Student: What surface does this antibody Fv cover on its target, a DUF2218 domain-containing protein?

Target: MKSTTHLLTNDGKRIAKRLVNHWKHKFEVQETEQDFKILMPTATITLAPETEQLNVAIDSQLDDHNHLEKVVLDHLNRMAQQEFQVEWQH

Starting Fv: VH: QVQLVQSGAEVKKPGASVKVSCKASGYTFTSYRIHWVRQAPGQGLEWMGYINPRNGNTKYAQNFQDRVTMTRDTSISTAYMELSRLRSDDTAVYYCARNTVPGPSFIFQYWGQGTTVTVSS VL: DIVMSQSPSSLSASVGDRVTITCKSSQSLFEDIVGVNLLAWYQQKPGKSPKLLIYWASRRASGVPDRFSGSGSGTDFTLTISSLQPEDFATYYCQQYYSGVTFGQGTKLEIK

Predicted starting complex, target first:
Amino acid sequence: MKSTTHLLTNDGKRIAKRLVNHWKHKFEVQETEQDFKILMPTATITLAPETEQLNVAIDSQLDDHNHLEKVVLDHLNRMAQQEFQVEWQH
Amino acid sequence: QVQLVQSGAEVKKPGASVKVSCKASGYTFTSYRIHWVRQAPGQGLEWMGYINPRNGNTKYAQNFQDRVTMTRDTSISTAYMELSRLRSDDTAVYYCARNTVPGPSFIFQYWGQGTTVTVSS
Amino acid sequence: DIVMSQSPSSLSASVGDRVTITCKSSQSLFEDIVGVNLLAWYQQKPGKSPKLLIYWASRRASGVPDRFSGSGSGTDFTLTISSLQPEDFATYYCQQYYSGVTFGQGTKLEIK
């Protein structure tokens, strides 16, 4: 199951870095010039900042997409100190 | 199909070193970690560590940290495990194993056939 | 380290029997970020390498027959074989991968 969304923000790289730093002690993380990946036991989270948005992808081996979507968004909101309104695409 | 083929049996004396190879085929070698697990005669399974073939990074189990070295040669899709300062309780079958999915998975779908290492004086 | 304890150490059973094997961990294996238990089960026959049966405590690996099922959560886990077949006589291991990797000591299943 692949879930995608985006956050409207000019601060996507900082938000992504904060989430990666928050989870790097628990999960393996990868950083390239274009994106950040968080490698979880059941899924890969990809954070790809652009100038006016942060693209978010969840590539999960689980059928239930709702739990991890909520967890990822809740954490991104905390890293940004802002509540984003998003629509997840499947 | 995915295969992991290991080097042949070894007989060593205490104090020596052994280097076991694991040749991978049927998949993109650099996309999956290679783990090493050993099994002493009549005993259970003991995880030794892994190597990430893409960058060569390793993680070793604490009780092997100062004696084990894991390496790889991506040009021939082969991983290696070297255990130094051997003692008789290192006598075991040594397996390489690949994780099920790319990245940091510890679920081992694919296993080599095992390499028997016997350490005797 | 997380200690994994299996019981029984061995058992004898007949073809057609229902068999249960238990595995206890010294701490919870539930990873709440992803919502699964990080526990796997393996089968090993003499002279052969281990074969993955179950992961995430209850998910059957590809090609594993329906008679194998996994259950449990937290610290207590069970492997069940609903109708034992001749090819199921083997040793079974649980494995945690919540923190590092440790295996249970094994359960040897023998023909009665």
């Amino acid at each position: 199951m692949k879930s995608t969304t985006h956050l409207l923000t000019n601060d996507g790289k900082r938000i992504a870095k904060r989430l990666v730093n928050h989870w790097k002690h628990k999960f393996e993380v990868q950083e390239t010039e274009q994106d950040f990946k968080i490698l979880m036991p059941t899924a890969t989270i990809t954070l790809a900042p652009e100038t006016e948005q942060l693209n978010v992808a969840i590539d999960s081996q689980l059928d239930d997409h709702n739990h991890l979507e909520k967890v990822v968004l809740d954490h991104l909101n905390r890293m940004a100190q802002q509540e984003f309104q998003v629509e997840w695409q499947h | 199909q995915v295969q992991l083929v290991q080097s042949g049996a070894e007989v060593k004396k205490p104090g020596a070193s052994v280097k076991v190879s694991c040749k991978a085929s049927g998949y993109t070698f650099t996309s999956y970690r290679i783990h090493w697990v050993r099994q002493a005669p009549g005993q259970g399974l003991e995880w030794m560590g892994y190597i990430n073939p893409r960058n060569g990074n390793t993680k070793y189990a604490q009780n092997f940290q100062d004696r084990v070295t894991m390496t790889r040669d991506t040009s021939i899709s082969t991983a290696y495990m070297e255990l130094s300062r051997l003692r008789s309780d290192d006598t075991a079958v040594y397996y390489c194993a690949r994780n099920t999915v790319p990245g940091p998975s510890f679920i081992f779908q694919y296993w080599g056939q095992g390499t028997t290492v016997t350490v005797s004086s | 380290d997380i200690v994994m304890s299996q019981s029984p150490s061995s058992l004898s059973a007949s073809v057609g029997d229902r068999v249960t094997i238990t595995c206890k961990s010294s701490q919870s294996l539930f990873e709440d970020i992803v919502g699964v238990n990080l526990l796997a089960w393996y089968q090993q026959k003499p002279g052969k390498s281990p074969k993955l049966l179950i992961y995430w405590a209850s998910r059957r690996a590809s090609g594993v027959p329906d008679r194998f099922s996994g259950s449990g959560s937290g610290t207590d886990f069970t492997l069940t074989i609903s109708s034992l077949q001749p090819e199921d006589f083997a040793t079974y291991y649980c494995q945690q991968y919540y923190s590092g990797v440790t295996f249970g000591q094994g359960t040897k299943l023998e023909i009665k």

Tutor: It covers a patch where helices, strands and loops meet. Every structure and outcome here is computed, with nothing measured. Numbering is sequential along each chain, and residues without a chain label are the target's.

Student: How does heavy-chain V101→R + light-chain L29→V fare? The original valine grazes Q61, and the leucine has no steady contact.

Tutor: It ranks better and becomes the current lead. Arginine rests against A43 and Q61, hydrogen-bonding to Q61 and the M40 backbone. Light-chain V29 makes no steady contact, so arginine's reach and polar tip may explain the gain, though the swaps aren't separated.

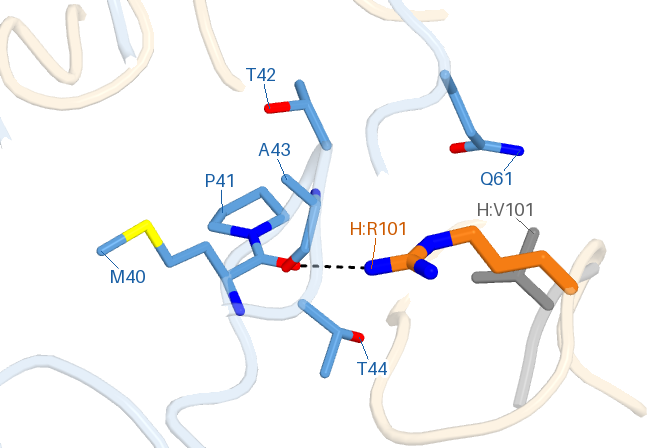
Heavy-chain V101→R, old side chain gray and new orange, with target residues including M40, A43 and Q61 in blue. These views use one predicted model apiece and draw its polar contacts as dashes; some don't hold up in repeat predictions, and the text doesn't count them.

Student: And heavy-chain R101→W + light-chain E31→R, replacing that arginine and a glutamate salt-bridged to K26?

Tutor: Predicted binding is far weaker, with no reliable pose. Losing arginine's hydrogen bonds and putting positive charge near K26 could both hurt.

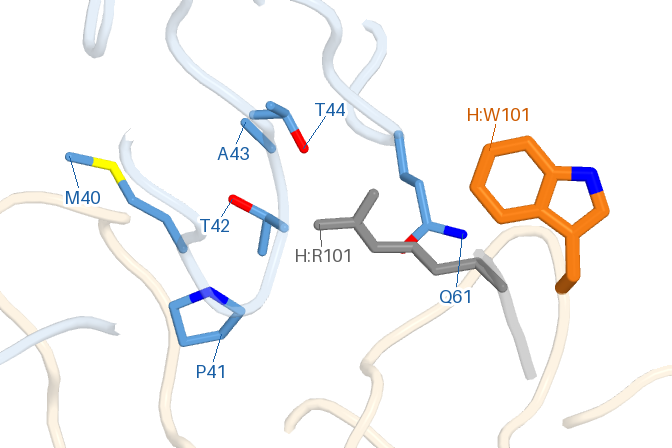
Heavy-chain R101→W, laid onto the earlier pose beside M40, A43 and Q61.

Student: Light-chain D32→K + L38→M changes a backbone partner of H67 and a leucine against P41. What happens?

Tutor: It ranks far worse. Both contacts survive, but heavy-chain R101 loses its Q61 bond and light-chain I33 loses V71. Reversed charge or a more flexible side chain may shift the loops.

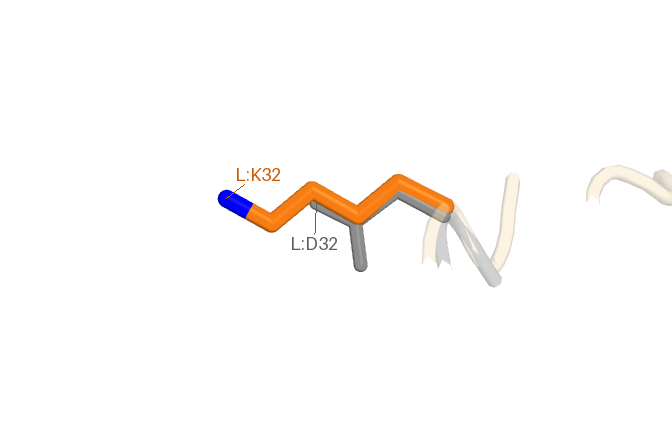
Light-chain D32→K, with no target residue close enough to draw.

Student: What about light-chain I33→L + R59→P? Isoleucine nestles among W23, F27, M40 and V71, while arginine brushes L62.

Tutor: This is predicted to bind far more weakly. Leucine touches W23, K26 and F27 and keeps the backbone bond to H67, but misses M40 and V71. Proline has no steady contact. Branching may matter in this hydrophobic patch, or proline may distort its loop.

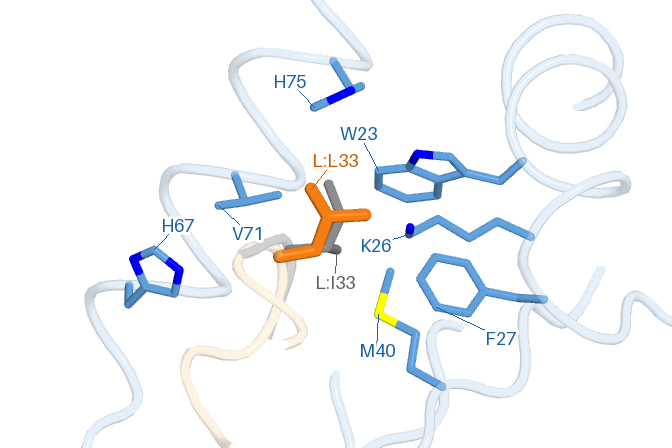
Light-chain I33→L among W23, F27, M40 and V71.

Student: Heavy-chain P104→M + light-chain W56→L replaces a proline against E28 and L39, and a tryptophan covering T42, Q61 and L62.

Tutor: That design ranks far worse. Methionine only skims P41, leucine only skims T42, and two light-chain valines lose contacts. The rings probably fit this surface more closely.

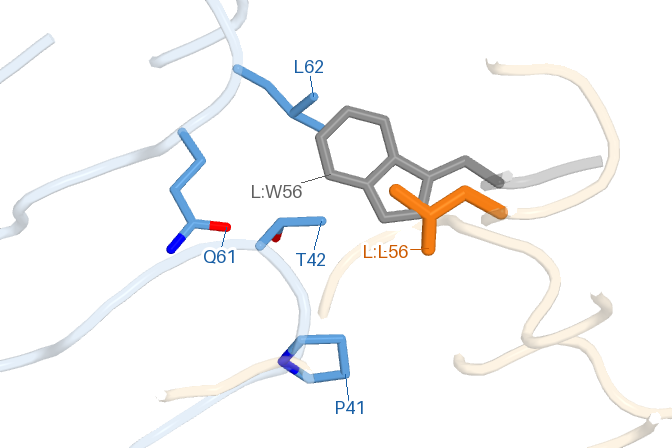
Light-chain W56→L beside T42, Q61 and L62.

Student: How about heavy-chain N52→Q + light-chain Y98→P? Asparagine has no steady partner, and tyrosine just reaches K26.

Tutor: Predicted binding is stronger, making this the current lead. Glutamine hydrogen-bonds to E28, while proline has no lasting contact. Heavy-chain R101 gains T42 but loses its Q61 bond. Either the new hydrogen bond or a reshaped loop could help.

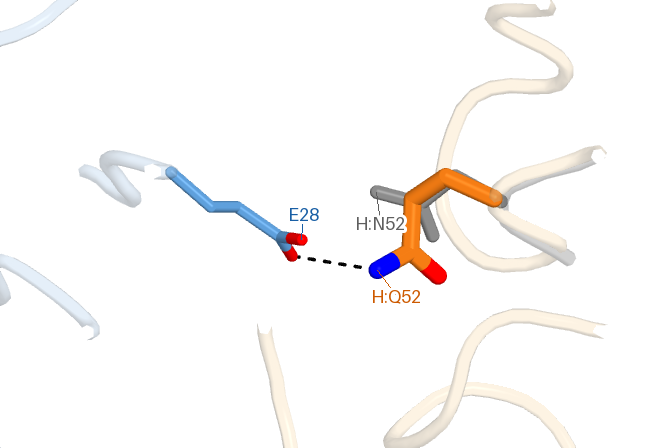
Heavy-chain N52→Q near E28, with the old binder laid onto the new pose.

Student: And heavy-chain R33→N + light-chain W56→H? Arginine forms a salt bridge with E28, and tryptophan still covers T42, Q61 and L62.

Tutor: It ranks far worse. Asparagine hardly reaches E28. Histidine touches T42 and hydrogen-bonds to Q61 but leaves L62. One polar bond apparently cannot replace the charge pair and broader ring.

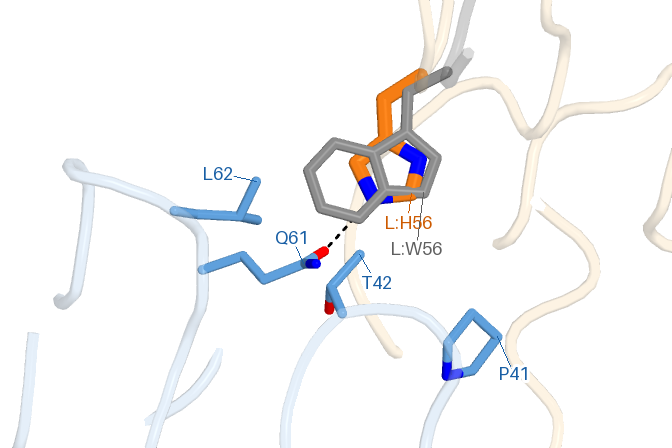
Light-chain W56→H near T42, Q61 and L62.

Student: What of heavy-chain R101→W + light-chain Y97→D? Arginine now touches T42, A43 and Q61 and bonds to T44 and the P41 backbone. Tyrosine grazes K26.

Tutor: Predicted binding is weaker. Tryptophan keeps only Q61 and aspartate has no steady partner, although heavy-chain S105 settles against P41. The lost hydrogen bonds plausibly contribute.

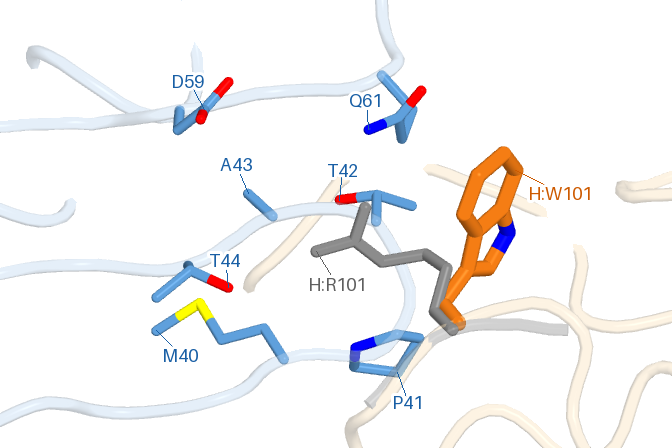
Heavy-chain R101→W beside P41, T44 and Q61.

Student: Heavy-chain R101→G + S105→T changes that same arginine and a serine brushing P41. How does it compare?

Tutor: It ranks worse. Threonine sits against P41 and light-chain E31 gains F27, but that seems not to offset glycine's lack of contacts.

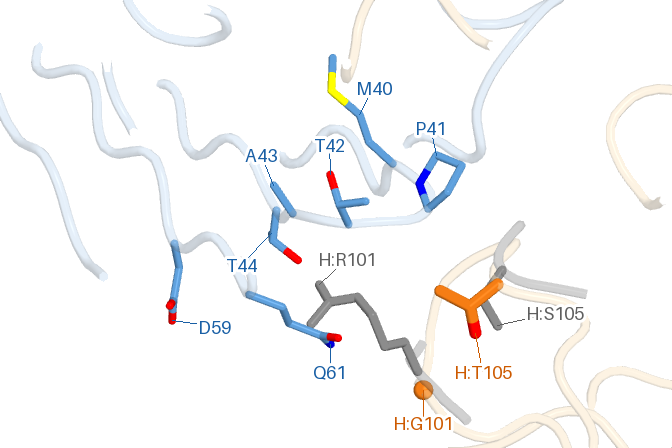
Heavy-chain R101→G + S105→T near P41, A43 and Q61.

Student: And heavy-chain R54→K + P104→G? Arginine skims Q30, and proline lies against L39 and M40.

Tutor: The ranking is about unchanged, so the current lead stays. Lysine has no steady contact, and glycine only brushes E28, L39 and P41. The proline's packing appears dispensable here.

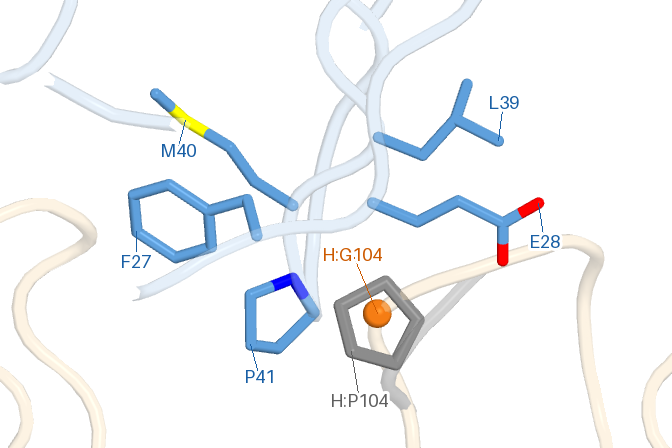
Heavy-chain P104→G beside E28, L39, M40 and P41.

Student: Light-chain E31→W + R59→Q replaces the salt-bridge partner of K26 and an arginine grazing Q61 and L62.

Tutor: Predicted binding is much weaker. Tryptophan meets K26, F27 and P41, glutamine has no lasting contact, and light-chain I33 loses W23 and M40. Besides removing the charge pair, the bulky ring may displace that isoleucine.

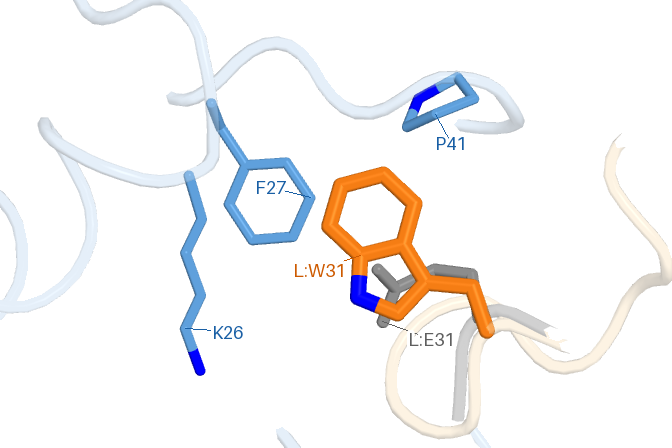
Light-chain E31→W near K26, F27 and P41.

Student: What about light-chain V34→W + W56→M? Valine touches M40 and T42, while the existing tryptophan spans T42, Q61 and L62.

Tutor: It ranks far worse, and the pose is too uncertain to read contacts. Crowding at one site and a missing ring at the other are possible causes.

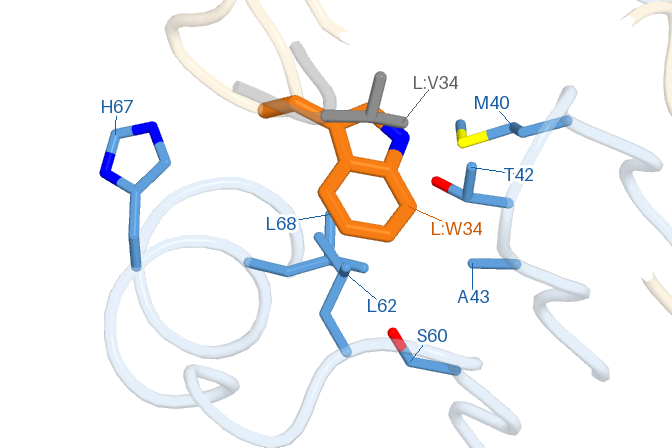
Light-chain V34→W with M40, T42 and L62.

Student: And heavy-chain R101→S + P104→I, replacing the arginine bonded to P41 and T44 and the proline against L39 and M40?

Tutor: This design is predicted to bind far more weakly. Serine hydrogen-bonds to Q61 and isoleucine also meets Q61, suggesting the loop has shifted off its former partners.

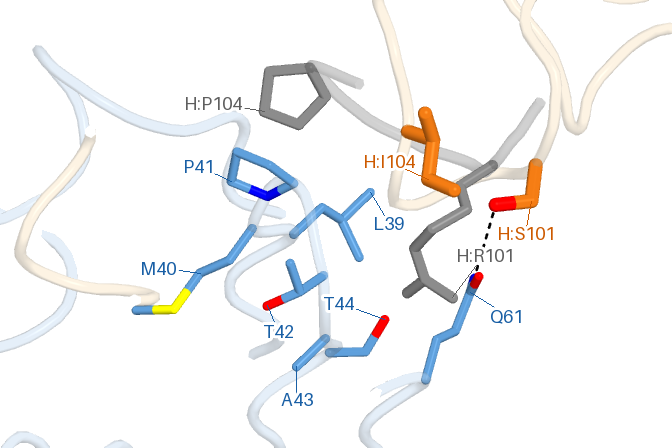
Heavy-chain R101→S + P104→I beside L39, M40, P41 and Q61.

Student: Heavy-chain Q52→N + F106→D changes the glutamine bonded to E28 and a phenylalanine without steady contact. What follows?

Tutor: It ranks better and becomes the current lead. The restored asparagine bonds to E28 too, so glutamine's length seems unnecessary. Aspartate has no steady partner, but heavy-chain P104 gains P41, and heavy-chain R101 trades T42 and T44 for bonds to Q61 and the M40 backbone. The benefit may come indirectly, through loop shape.

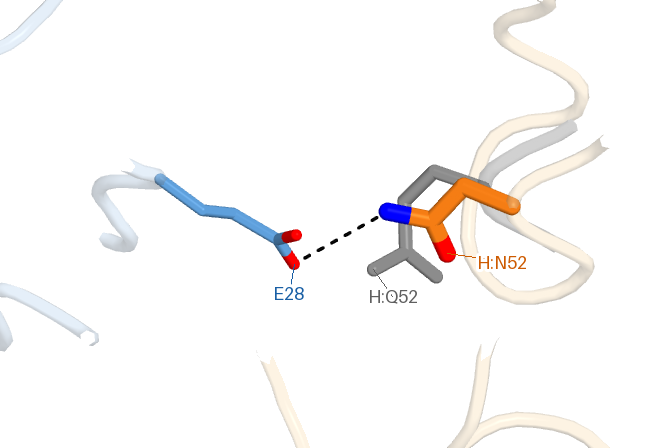
Heavy-chain Q52→N beside E28.

Student: How about heavy-chain S105→G + light-chain L38→F? Both old residues touch P41, and serine bonds to its backbone.

Tutor: Predicted binding is far weaker. Phenylalanine retains P41, but glycine only grazes it. Heavy-chain R101 bonds to P41 instead of M40 and Q61 and leaves A43. Lost anchoring or added bulk may move the loop, outweighing a new salt bridge from heavy-chain R54 to E28.

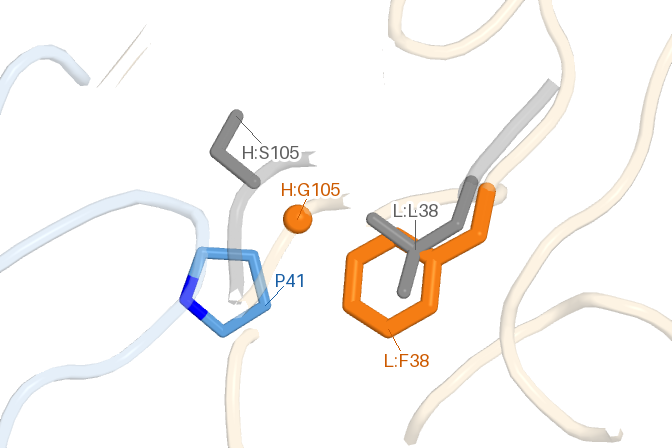
Heavy-chain S105→G + light-chain L38→F around P41.

Student: And heavy-chain R101→W + light-chain L38→I? Arginine holds M40, A43 and Q61, and leucine meets P41.

Tutor: That ranks far worse. Isoleucine keeps P41, but tryptophan touches only Q61, and light-chain E31 loses F27. The rigid ring probably cannot reproduce arginine's hydrogen bonds.

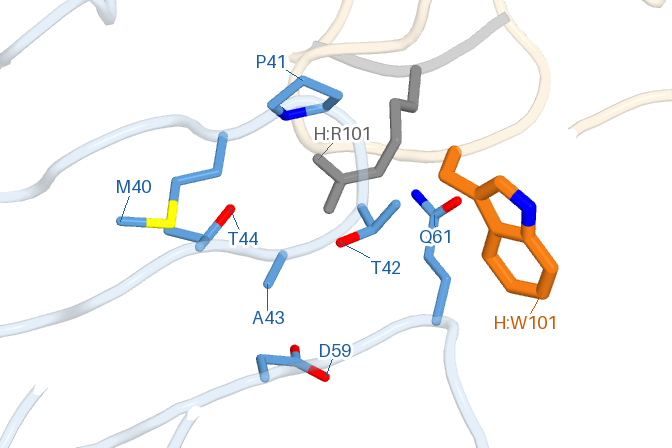
Heavy-chain R101→W near M40, A43 and Q61.

Student: Heavy-chain P104→I + light-chain W56→A replaces proline on L39, M40 and P41, and tryptophan on T42, Q61 and L62.

Tutor: It is predicted to bind much more weakly. Isoleucine keeps only P41, alanine scarcely reaches L62, and heavy-chain R101 loses its hydrogen bonds. A new salt bridge from light-chain R59 to D63 apparently cannot compensate.

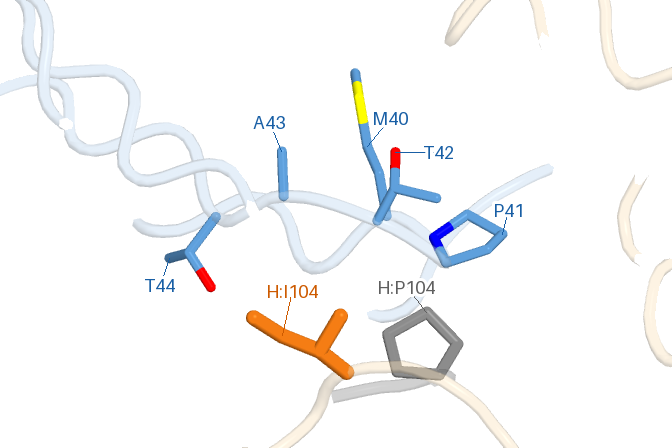
Heavy-chain P104→I near M40 and P41, with the old binder laid onto the new pose.

Student: What about light-chain I33→F + W56→Y? Isoleucine touches W23, K26, F27, M40 and V71 and has a backbone bond to H67. Tryptophan covers its usual patch.

Tutor: It ranks worse. Phenylalanine gains H75 but loses M40, V71 and the H67 bond. Tyrosine keeps T42 and L62 and bonds to Q61, while heavy-chain R101 loses its own Q61 bond. Retaining a sizeable aromatic ring there may limit the damage.

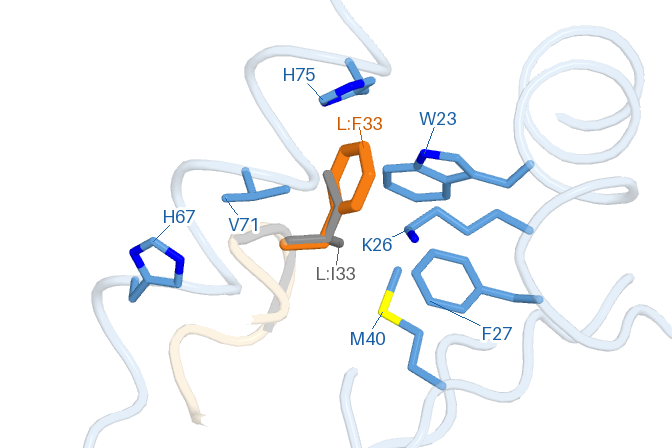
Light-chain I33→F among W23, F27, M40, V71 and H75.

Student: Which design ranks best overall?

Tutor: The one carrying heavy-chain V101→R + F106→D and light-chain L29→V + Y98→P, with heavy-chain N52 restored. It ranks far better than the start, and its interface is confidently predicted.

Final Fv: VH: QVQLVQSGAEVKKPGASVKVSCKASGYTFTSYRIHWVRQAPGQGLEWMGYINPRNGNTKYAQNFQDRVTMTRDTSISTAYMELSRLRSDDTAVYYCARNTRPGPSDIFQYWGQGTTVTVSS VL: DIVMSQSPSSLSASVGDRVTITCKSSQSVFEDIVGVNLLAWYQQKPGKSPKLLIYWASRRASGVPDRFSGSGSGTDFTLTISSLQPEDFATYYCQQYPSGVTFGQGTKLEIK

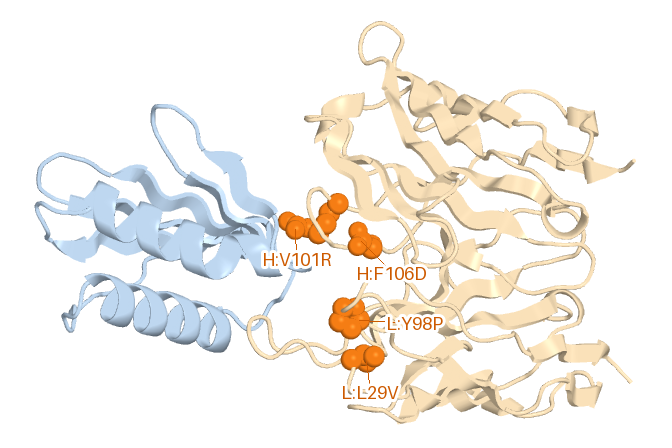
The final complex, target pale blue and binder pale orange, with side chains that differ from the start as orange spheres.

Student: So what does this target want from a binder?

Tutor: The predictions favor a long hydrogen-bond donor, heavy-chain R101, reaching Q61 and the backbone around M40, with small, polar heavy-chain S105 beside P41. They favor complementary charges, heavy-chain R33 for E28 and light-chain E31 for K26. They also favor compact hydrophobic side chains at light-chain I33, V34 and L38, and a broad aromatic, light-chain W56, over T42, Q61 and L62.

They disfavor breaking those charge pairs, replacing heavy-chain R101, shrinking that aromatic or reshaping those hydrophobic residues. Heavy-chain P104 tolerates glycine, whereas designs with bulkier residues there rank far worse. Because the swaps come in pairs, each single-position preference remains an inference.